The target was the RRM domain of cytoplasmic polyadenylation element-binding protein 2 from Caenorhabditis briggsae: MVAFIGGVPRPLKAVELAHFFEQTYGNVVCVGIDIDNKFKYPRGSGRVAFSNYHAYVQAITDRYIVLDHEDIHKRVEIKPYFF

The starting design was a 68-residue minibinder: MSEETVDEFFEFILRVIRTFDEEESVREIERRAKEAFGDGVKFIREGNILEIFIPDVIPIFIRFKERR

This is the structural model for those sequences.
């Protein structure tokens, strides 16, 4: 139950992403911040794994949510991620 | 390495945390990370959280479930 997150603000750490999604939808087990292997820079995207299917479904159903952390106020996109 | 290797590691993490308790999960994840990415991998553990830093790849954050 993994969601792809687009538009992740560059200063945001993996733990902060996890905390935000957990507060919003439900328990988060694992998060990774993606790096563009070709350019070796953060791509502004990440992955969030939920432990609860309901939380996962709610997140991908919303599709967009405003990430609100300190002075960051930015809309992120939530899509299903498949291995 | 390729994104497939990172995807495989992420999938492995999810399988392990479903299968084992926290301490055994941490051991298996650290073992696999070193095998897949080498000695440059760093681990920071704090409480029920494990952070994994893989050189020139993604930082990974893992939060283990608390007891019921």
């Amino acid at each position: 139950m993994v969601a792809f997150i687009g538009g992740v603000p560059r200063p945001l750490k993996a733990v902060e992403l996890a905390h935000f999604f957990e507060q919003t939808y439900g328990n988060v087990v694992c998060v990774g911040i993606d790096i563009d292997n070709k350019f070796k820079y953060p791509r502004g995207s990440g992955r969030v794994a939920f432990s609860n299917y309901h939380a996962y479904v709610q997140a991908i159903t919303d599709r967009y949510i405003v990430l609100d952390h300190e002075d960051i106020h930015k809309r992120v996109e939530i899509k299903p991620y498949f291995f | 390495m390729s994104e497939e290797t990172v995807d495989e590691f992420f999938e492995f993490i999810l399988r392990v945390i479903r299968t084992f308790d926290e301490e055994e999960s941490v051991r298996e994840i650290e073992r696999r990370a070193k095998e897949a990415f080498g000695d440059g991998v760093k681990f920071i553990r704090e409480g029920n959280i494990l952070e994994i830093f893989i050189p020139d790849v993604i930082p990974i954050f893992i939060r283990f479930k608390e007891r019921r």

The site on the target comprised strand residues (Val2, Val29 to Asp34, Arg47, Ala49), one face of a helix (Ala14, Val15, Ala18, His19, Glu22) and loop residues (Val28, Ile35, Asp36, Tyr81 to Phe83). Every structure and binding outcome here was computed rather than measured.

## Trial 1: F10I

The F10I variant's predicted affinity was lower than that of the starting design. The change put a smaller, branched side chain in place of an aromatic ring in the binder's first helix. Neither design could be placed reliably on the target, so no contacts explained the loss. The binder kept Phe10.

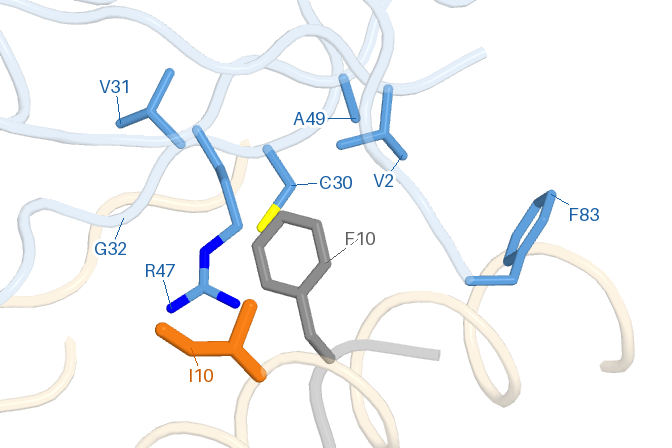
F10I is shown with target Val2, Cys30 to Gly32, Arg47, Ala49 and Phe83, with the old side chain gray, the new one orange and target residues blue. Dashes in these pictures mark polar contacts in a single prediction; a bond that most other predictions lack is treated as absent in the text.

## Trial 2: E11D+I58R+F61W

E11D+I58R+F61W was expected to leave affinity about where it started. Unlike the starting design, the variant had a definable interface. In the first helix, binder Asp11 lay against target Phe83. In the third strand, binder Arg58 hydrogen-bonded to the backbone of target Arg10 and rested on target Ile33 and Ile35. Binder Trp61 covered target Ala14, Val15 and Ala18 while pairing its backbone with target Val31. These plausible contacts brought no clear advantage, and the changes were dropped.

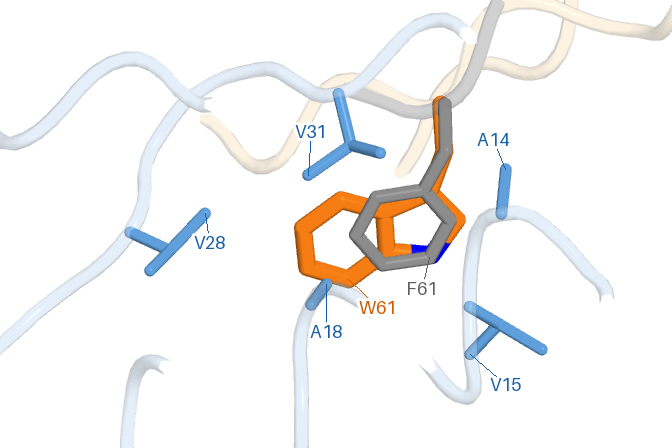
F61W is shown with target Ala14, Val15, Ala18, Val28 and Val31.

## Trial 3: E11Q+E22K+P59A

The modeled complex suggested that E11Q+E22K+P59A greatly tightened binding relative to the starting design. The binder now had a defined position, with its Ala59 forming a backbone hydrogen bond to target Ile33 and its Gln11 resting on target Phe83. Binder Lys22, in the second helix, made no consistent contact.

Proline lacks a backbone amide hydrogen and often disrupts strand pairing, so removing it may have let the binder's third strand join the target's sheet. The helix changes also made the binder less negative, and no variant separated these effects. All three changes were carried forward in the best design so far.

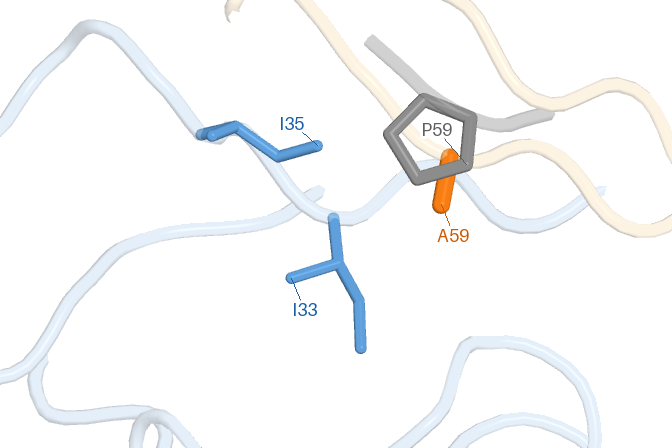
P59A is shown with target Ile33 and Ile35.

## Trial 4: F53L

In this binder, F53L did not appreciably alter predicted binding. Phe53, in the binder's second strand, had no lasting contact with the target, and leucine only grazed target Ile35. Exchanging hydrophobic residues at the margin of the interface apparently mattered little, and phenylalanine stayed.

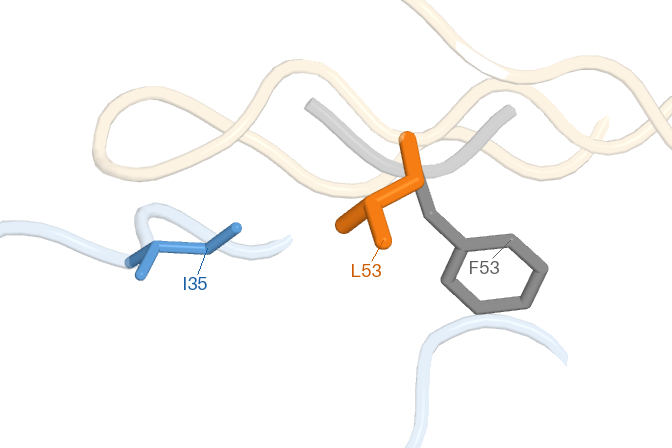
F53L is shown with target Ile35.

## Trial 5: E3P+I17T+I54W

Compared with the best design so far, the E3P+I17T+I54W variant had lower computed affinity. In the binder's first helix, Pro3 lost the salt bridge from Glu3 to target Lys40, and Thr17 only brushed target Val29, against which isoleucine had sat snugly. Binder position 54 skimmed target Ile35 with either side chain.

The lost bridge, the thinner hydrophobic contact or poor accommodation of tryptophan could each have contributed. New packing between binder Ile13 and target Cys30 did not compensate, and the changes were discarded.

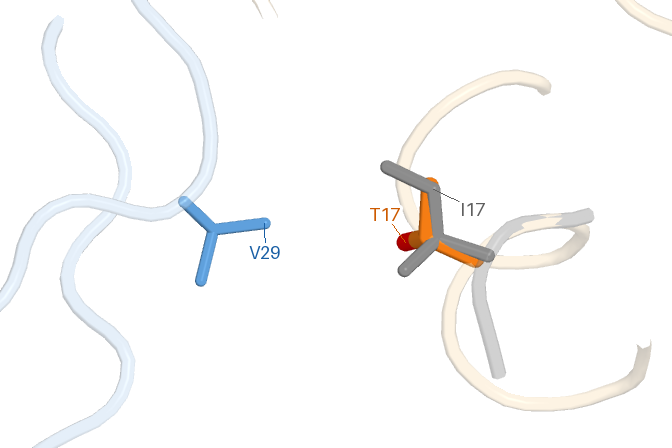
I17T is shown with target Val29.

## Trial 6: D56W+V57N+A59Y

D56W+V57N+A59Y was expected to lower affinity for the target. Binder loop residue Asp56 had lightly touched target Ile35 and Asp36, whereas tryptophan lay against target Asn37. Binder Asn57 and Tyr59 kept the backbone bonds to target Ile35 and Ile33, respectively, and the tyrosine added packing on target Ile35.

These contacts did not explain the decline. One possibility is that asparagine, a poorer strand former than valine, destabilized the binder's pairing strand. None of the changes was kept.

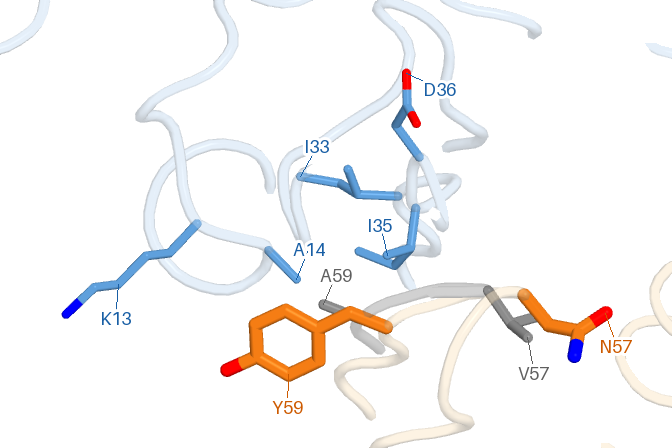
V57N+A59Y is shown with target Lys13, Ala14, Ile33, Ile35 and Asp36.

## Trial 7: A59L

The modeled complex suggested that A59L left binding much as it was in the best design so far. Leucine preserved the backbone bond to target Ile33 and reached target Ala14 and Ile35, while binder Phe53 also settled against target Ile35. Since the extra packing brought no evident gain, the backbone probably mattered more here than the side chain. Alanine was retained.

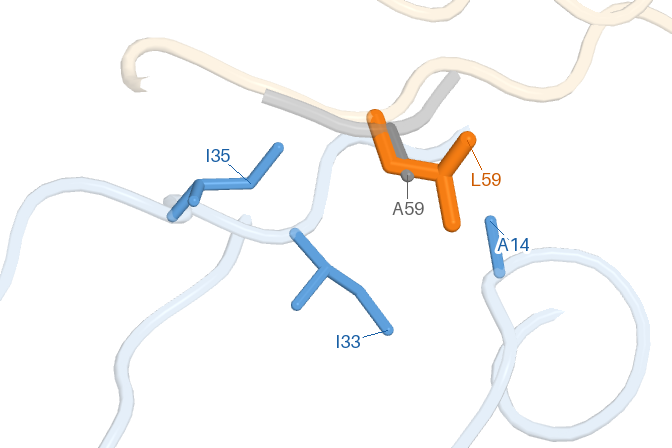
A59L is shown with target Ala14, Ile33 and Ile35.

## Trial 8: D56S

D56S made little difference to predicted binding. Serine in this binder loop had the same glancing contact with target Ile35 and Asp36 as aspartate had. Removing a negative charge near another can relieve repulsion, but any such repulsion here seemed small. The change was not adopted.

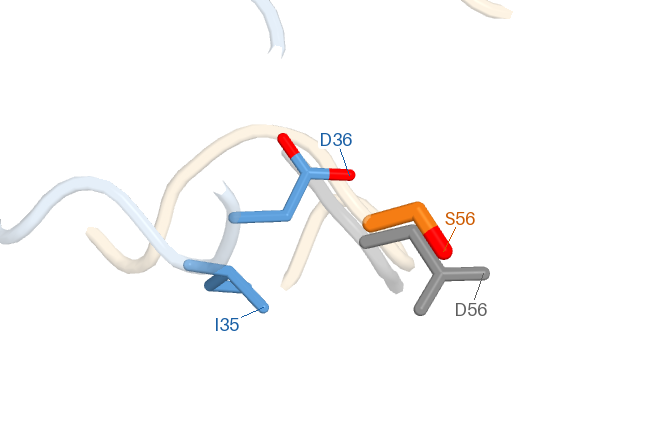
D56S is shown with target Ile35 and Asp36.

## Trial 9: E8N+E51L+D56G

The E8N+E51L+D56G variant's predicted affinity was about that of the best design so far. Binder position 8, in the first helix, had no regular target partner before or after. Leu51 in the binder's second strand gave up glutamate's faint contact with target Val15, and binder Gly56 still skimmed target Ile35 and Asp36. These acidic side chains appeared dispensable, but the variant offered no gain and was set aside.

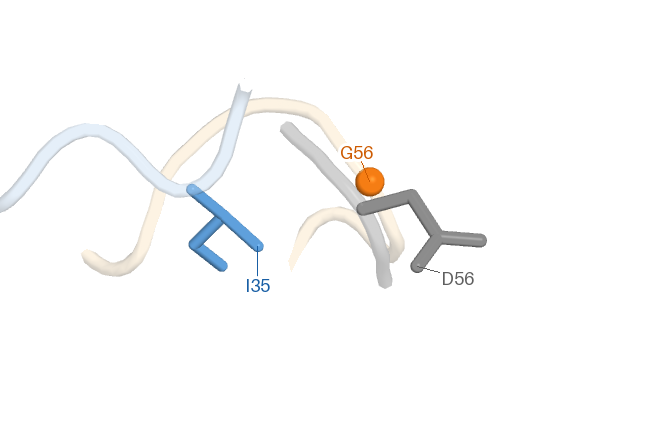
D56G is shown with target Ile35.

## Trial 10: I60L+F61Y+R67N

I60L+F61Y+R67N was expected to leave affinity essentially intact. Binder Tyr61, like phenylalanine, covered target Ala14, Val15 and Ala18 and paired its backbone with target Val31, suggesting that either ring suited this nonpolar helix face. Binder Leu60 kept isoleucine's light contacts with target Ala14 and Cys30 to Gly32, and binder loop position 67 remained unengaged. The best design so far was unchanged.

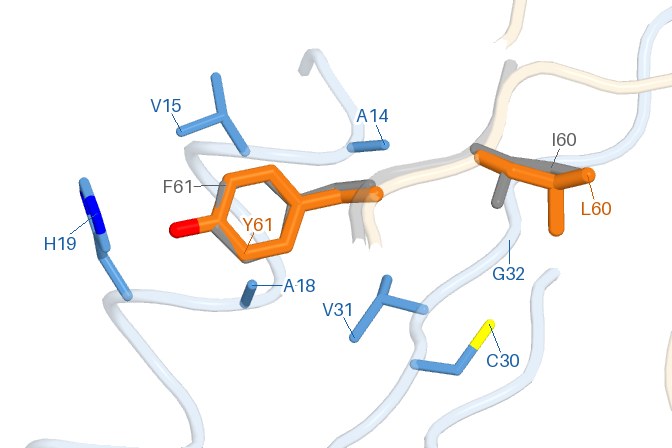
I60L+F61Y is shown with target Ala14, Val15, Ala18, His19 and Cys30 to Gly32.

## Trial 11: F10K+E51D+I62S

Modeling suggested that F10K+E51D+I62S loosened binding severely, and the variant could no longer be placed reliably on the target. Binder Phe10 had nestled among target Val2, Cys30, Val31 and Arg47. In contrast, binder Glu51 had only brushed target Val15, and binder Ile62 had grazed target Val29 and Cys30.

Lysine would bring a positive charge into a largely hydrophobic patch beside an arginine, making F10K a likely cause. However, serine at position 62 could also have weakened the binder's fold. The changes were rejected.

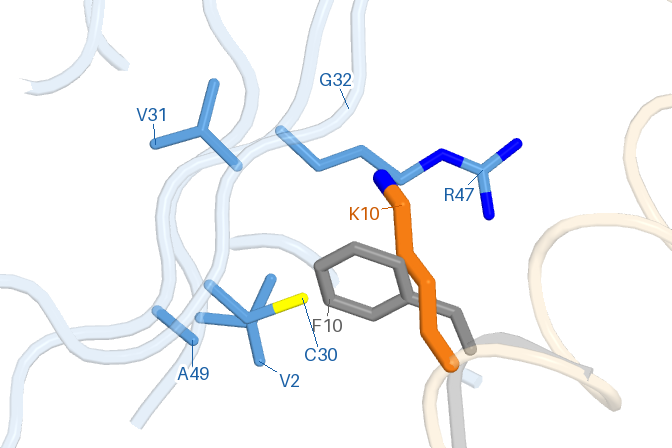
F10K is shown with target Val2, Cys30 to Gly32, Arg47 and Ala49, with the variant laid onto the earlier design's pose.

## Trial 12: E30K+I52V+A59S

In this binder, E30K+I52V+A59S left computed binding about the same. Binder positions 30, in the second helix, and 52, in the second strand, had no persistent target contacts in either form. Binder Ser59 maintained the backbone bond to target Ile33, and binder Ile13 gained contact with target Cys30. Tolerance of serine as well as leucine again pointed to a backbone role for position 59. The changes were not carried forward.

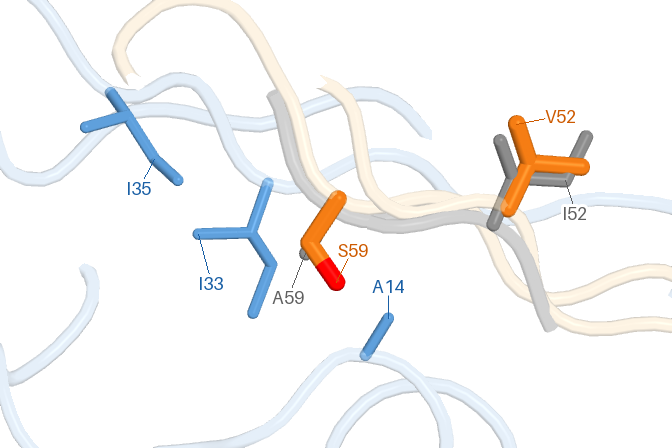
I52V+A59S is shown with target Ala14, Ile33 and Ile35.

## Trial 13: S2G+I60T+F61E

Predicted affinity was lower for S2G+I60T+F61E than for the best design so far. Binder Glu61 kept the backbone bond to target Val31 and still met target Ala14 and Val15, but lost the ring's contact with target Ala18. Binder Thr60 retained isoleucine's light contacts, and binder Gly2 lost a faint one with target Asp36.

Elsewhere, binder Ile13 met target Cys30, binder Arg63 met target Ala18, and binder Lys65 formed a salt bridge with target Glu22. The cost of placing a carboxylate on a nonpolar surface may have outweighed these gains, although F61E was not tried alone. The variant was dropped.

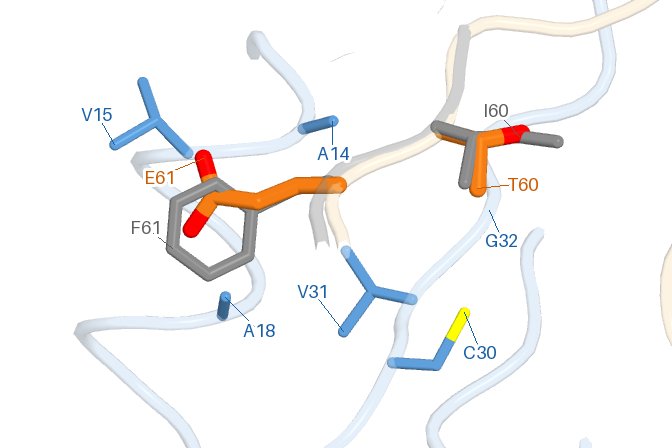
I60T+F61E is shown with target Ala14, Val15, Ala18 and Cys30 to Gly32.

## Trial 14: E3K

E3K was expected to raise affinity for the target. Near the start of the binder's first helix, Glu3 had formed a salt bridge with target Lys40. Lysine instead donated a hydrogen bond to the backbone of target Phe82, and binder Asp7 gained packing against target Tyr81. Securing the helix to the target's aromatic end segment was apparently worth more than the salt bridge. E3K became part of the best design so far.

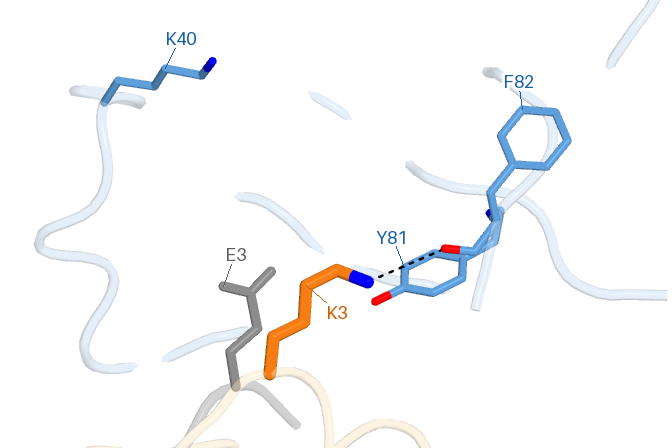
E3K is shown with target Lys40, Tyr81 and Phe82.

## Trial 15: K3I

The modeled complex suggested that K3I greatly loosened binding relative to the best design so far. Isoleucine's side chain cannot donate a hydrogen bond, and it lost the link to target Phe82 without finding another partner. Binder Phe10 also lost contact with target Ala49. Both glutamate and lysine had made polar contacts from this position, so removing the tether may have let the helix shift. Lysine stayed.

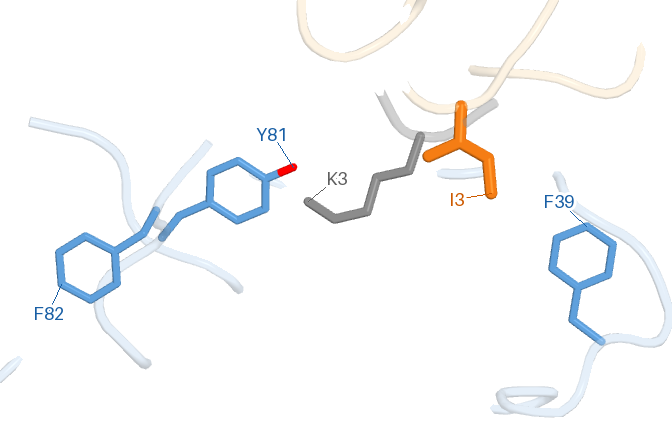
K3I is shown with target Phe39, Tyr81 and Phe82.

## Trial 16: I60L

On its own, I60L did not noticeably alter predicted binding. Both isomers made only light contact from the binder's third strand to target Ala14 and Cys30 to Gly32. Binder Ile13 gained packing on target Cys30 while binder Phe10 lost it on target Val31, apparently a minor rearrangement. Isoleucine was retained.

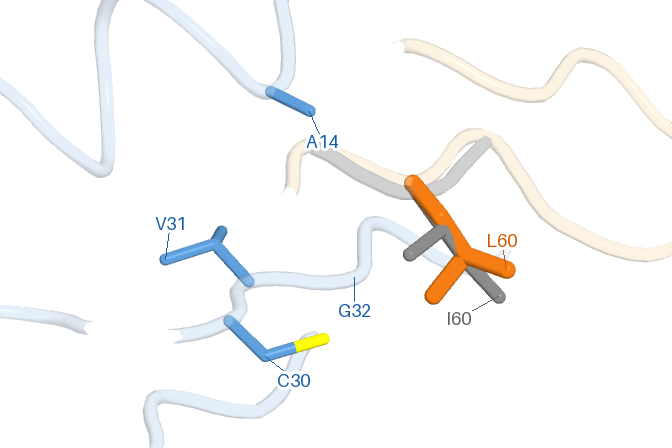
I60L is shown with target Ala14 and Cys30 to Gly32.

## The resulting design

The best design overall carried E3K+E11Q+E22K+P59A and was predicted to bind far better than the starting design: MSKETVDEFFQFILRVIRTFDKEESVREIERRAKEAFGDGVKFIREGNILEIFIPDVIAIFIRFKERR

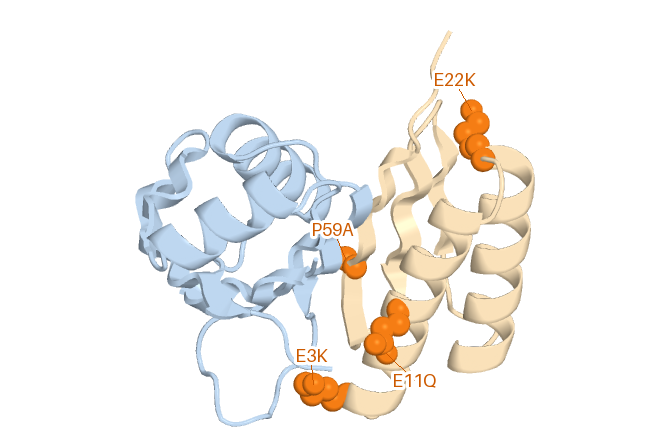
The whole final complex is shown with the target pale blue, the binder pale orange and the side chains that differ from the start as orange spheres.

## What this target wants

The predictions favored a binder strand paired along the target's sheet, with backbone bonds from binder Val57, Ala59, Phe61 and Arg63 to target Ile35, Ile33, Val31 and Val29, respectively. Binder position 59 accepted alanine, serine or leucine, and proline there was probably a liability. Position 61 suited an aromatic ring over target Ala14, Val15 and Ala18. Binder Arg63, never varied, added a hydrogen bond to target His19 and a salt bridge to target Glu22.

They also favored a helix laid across the adjoining surface. Binder Phe10 filled a largely hydrophobic patch, supported by binder Leu14 on target Ala49 and binder Ile17 on target Val29. Lysine was the best residue tried at binder position 3, where it reached the backbone of target Phe82. Binder Asp7 formed a salt bridge with target Arg47 and a hydrogen bond with target Tyr81, and binder Gln11 lay on target Phe83.

The clearest things to avoid were isoleucine at binder positions 3 and 10, each tested alone. Charges at positions 10 or 61, proline at 3 and polar replacements at 17 or 57 appeared in variants with weaker predicted binding, though always alongside other changes. Conservative swaps at binder positions 53 and 60, and small residues at 56, were tolerated without predicted benefit.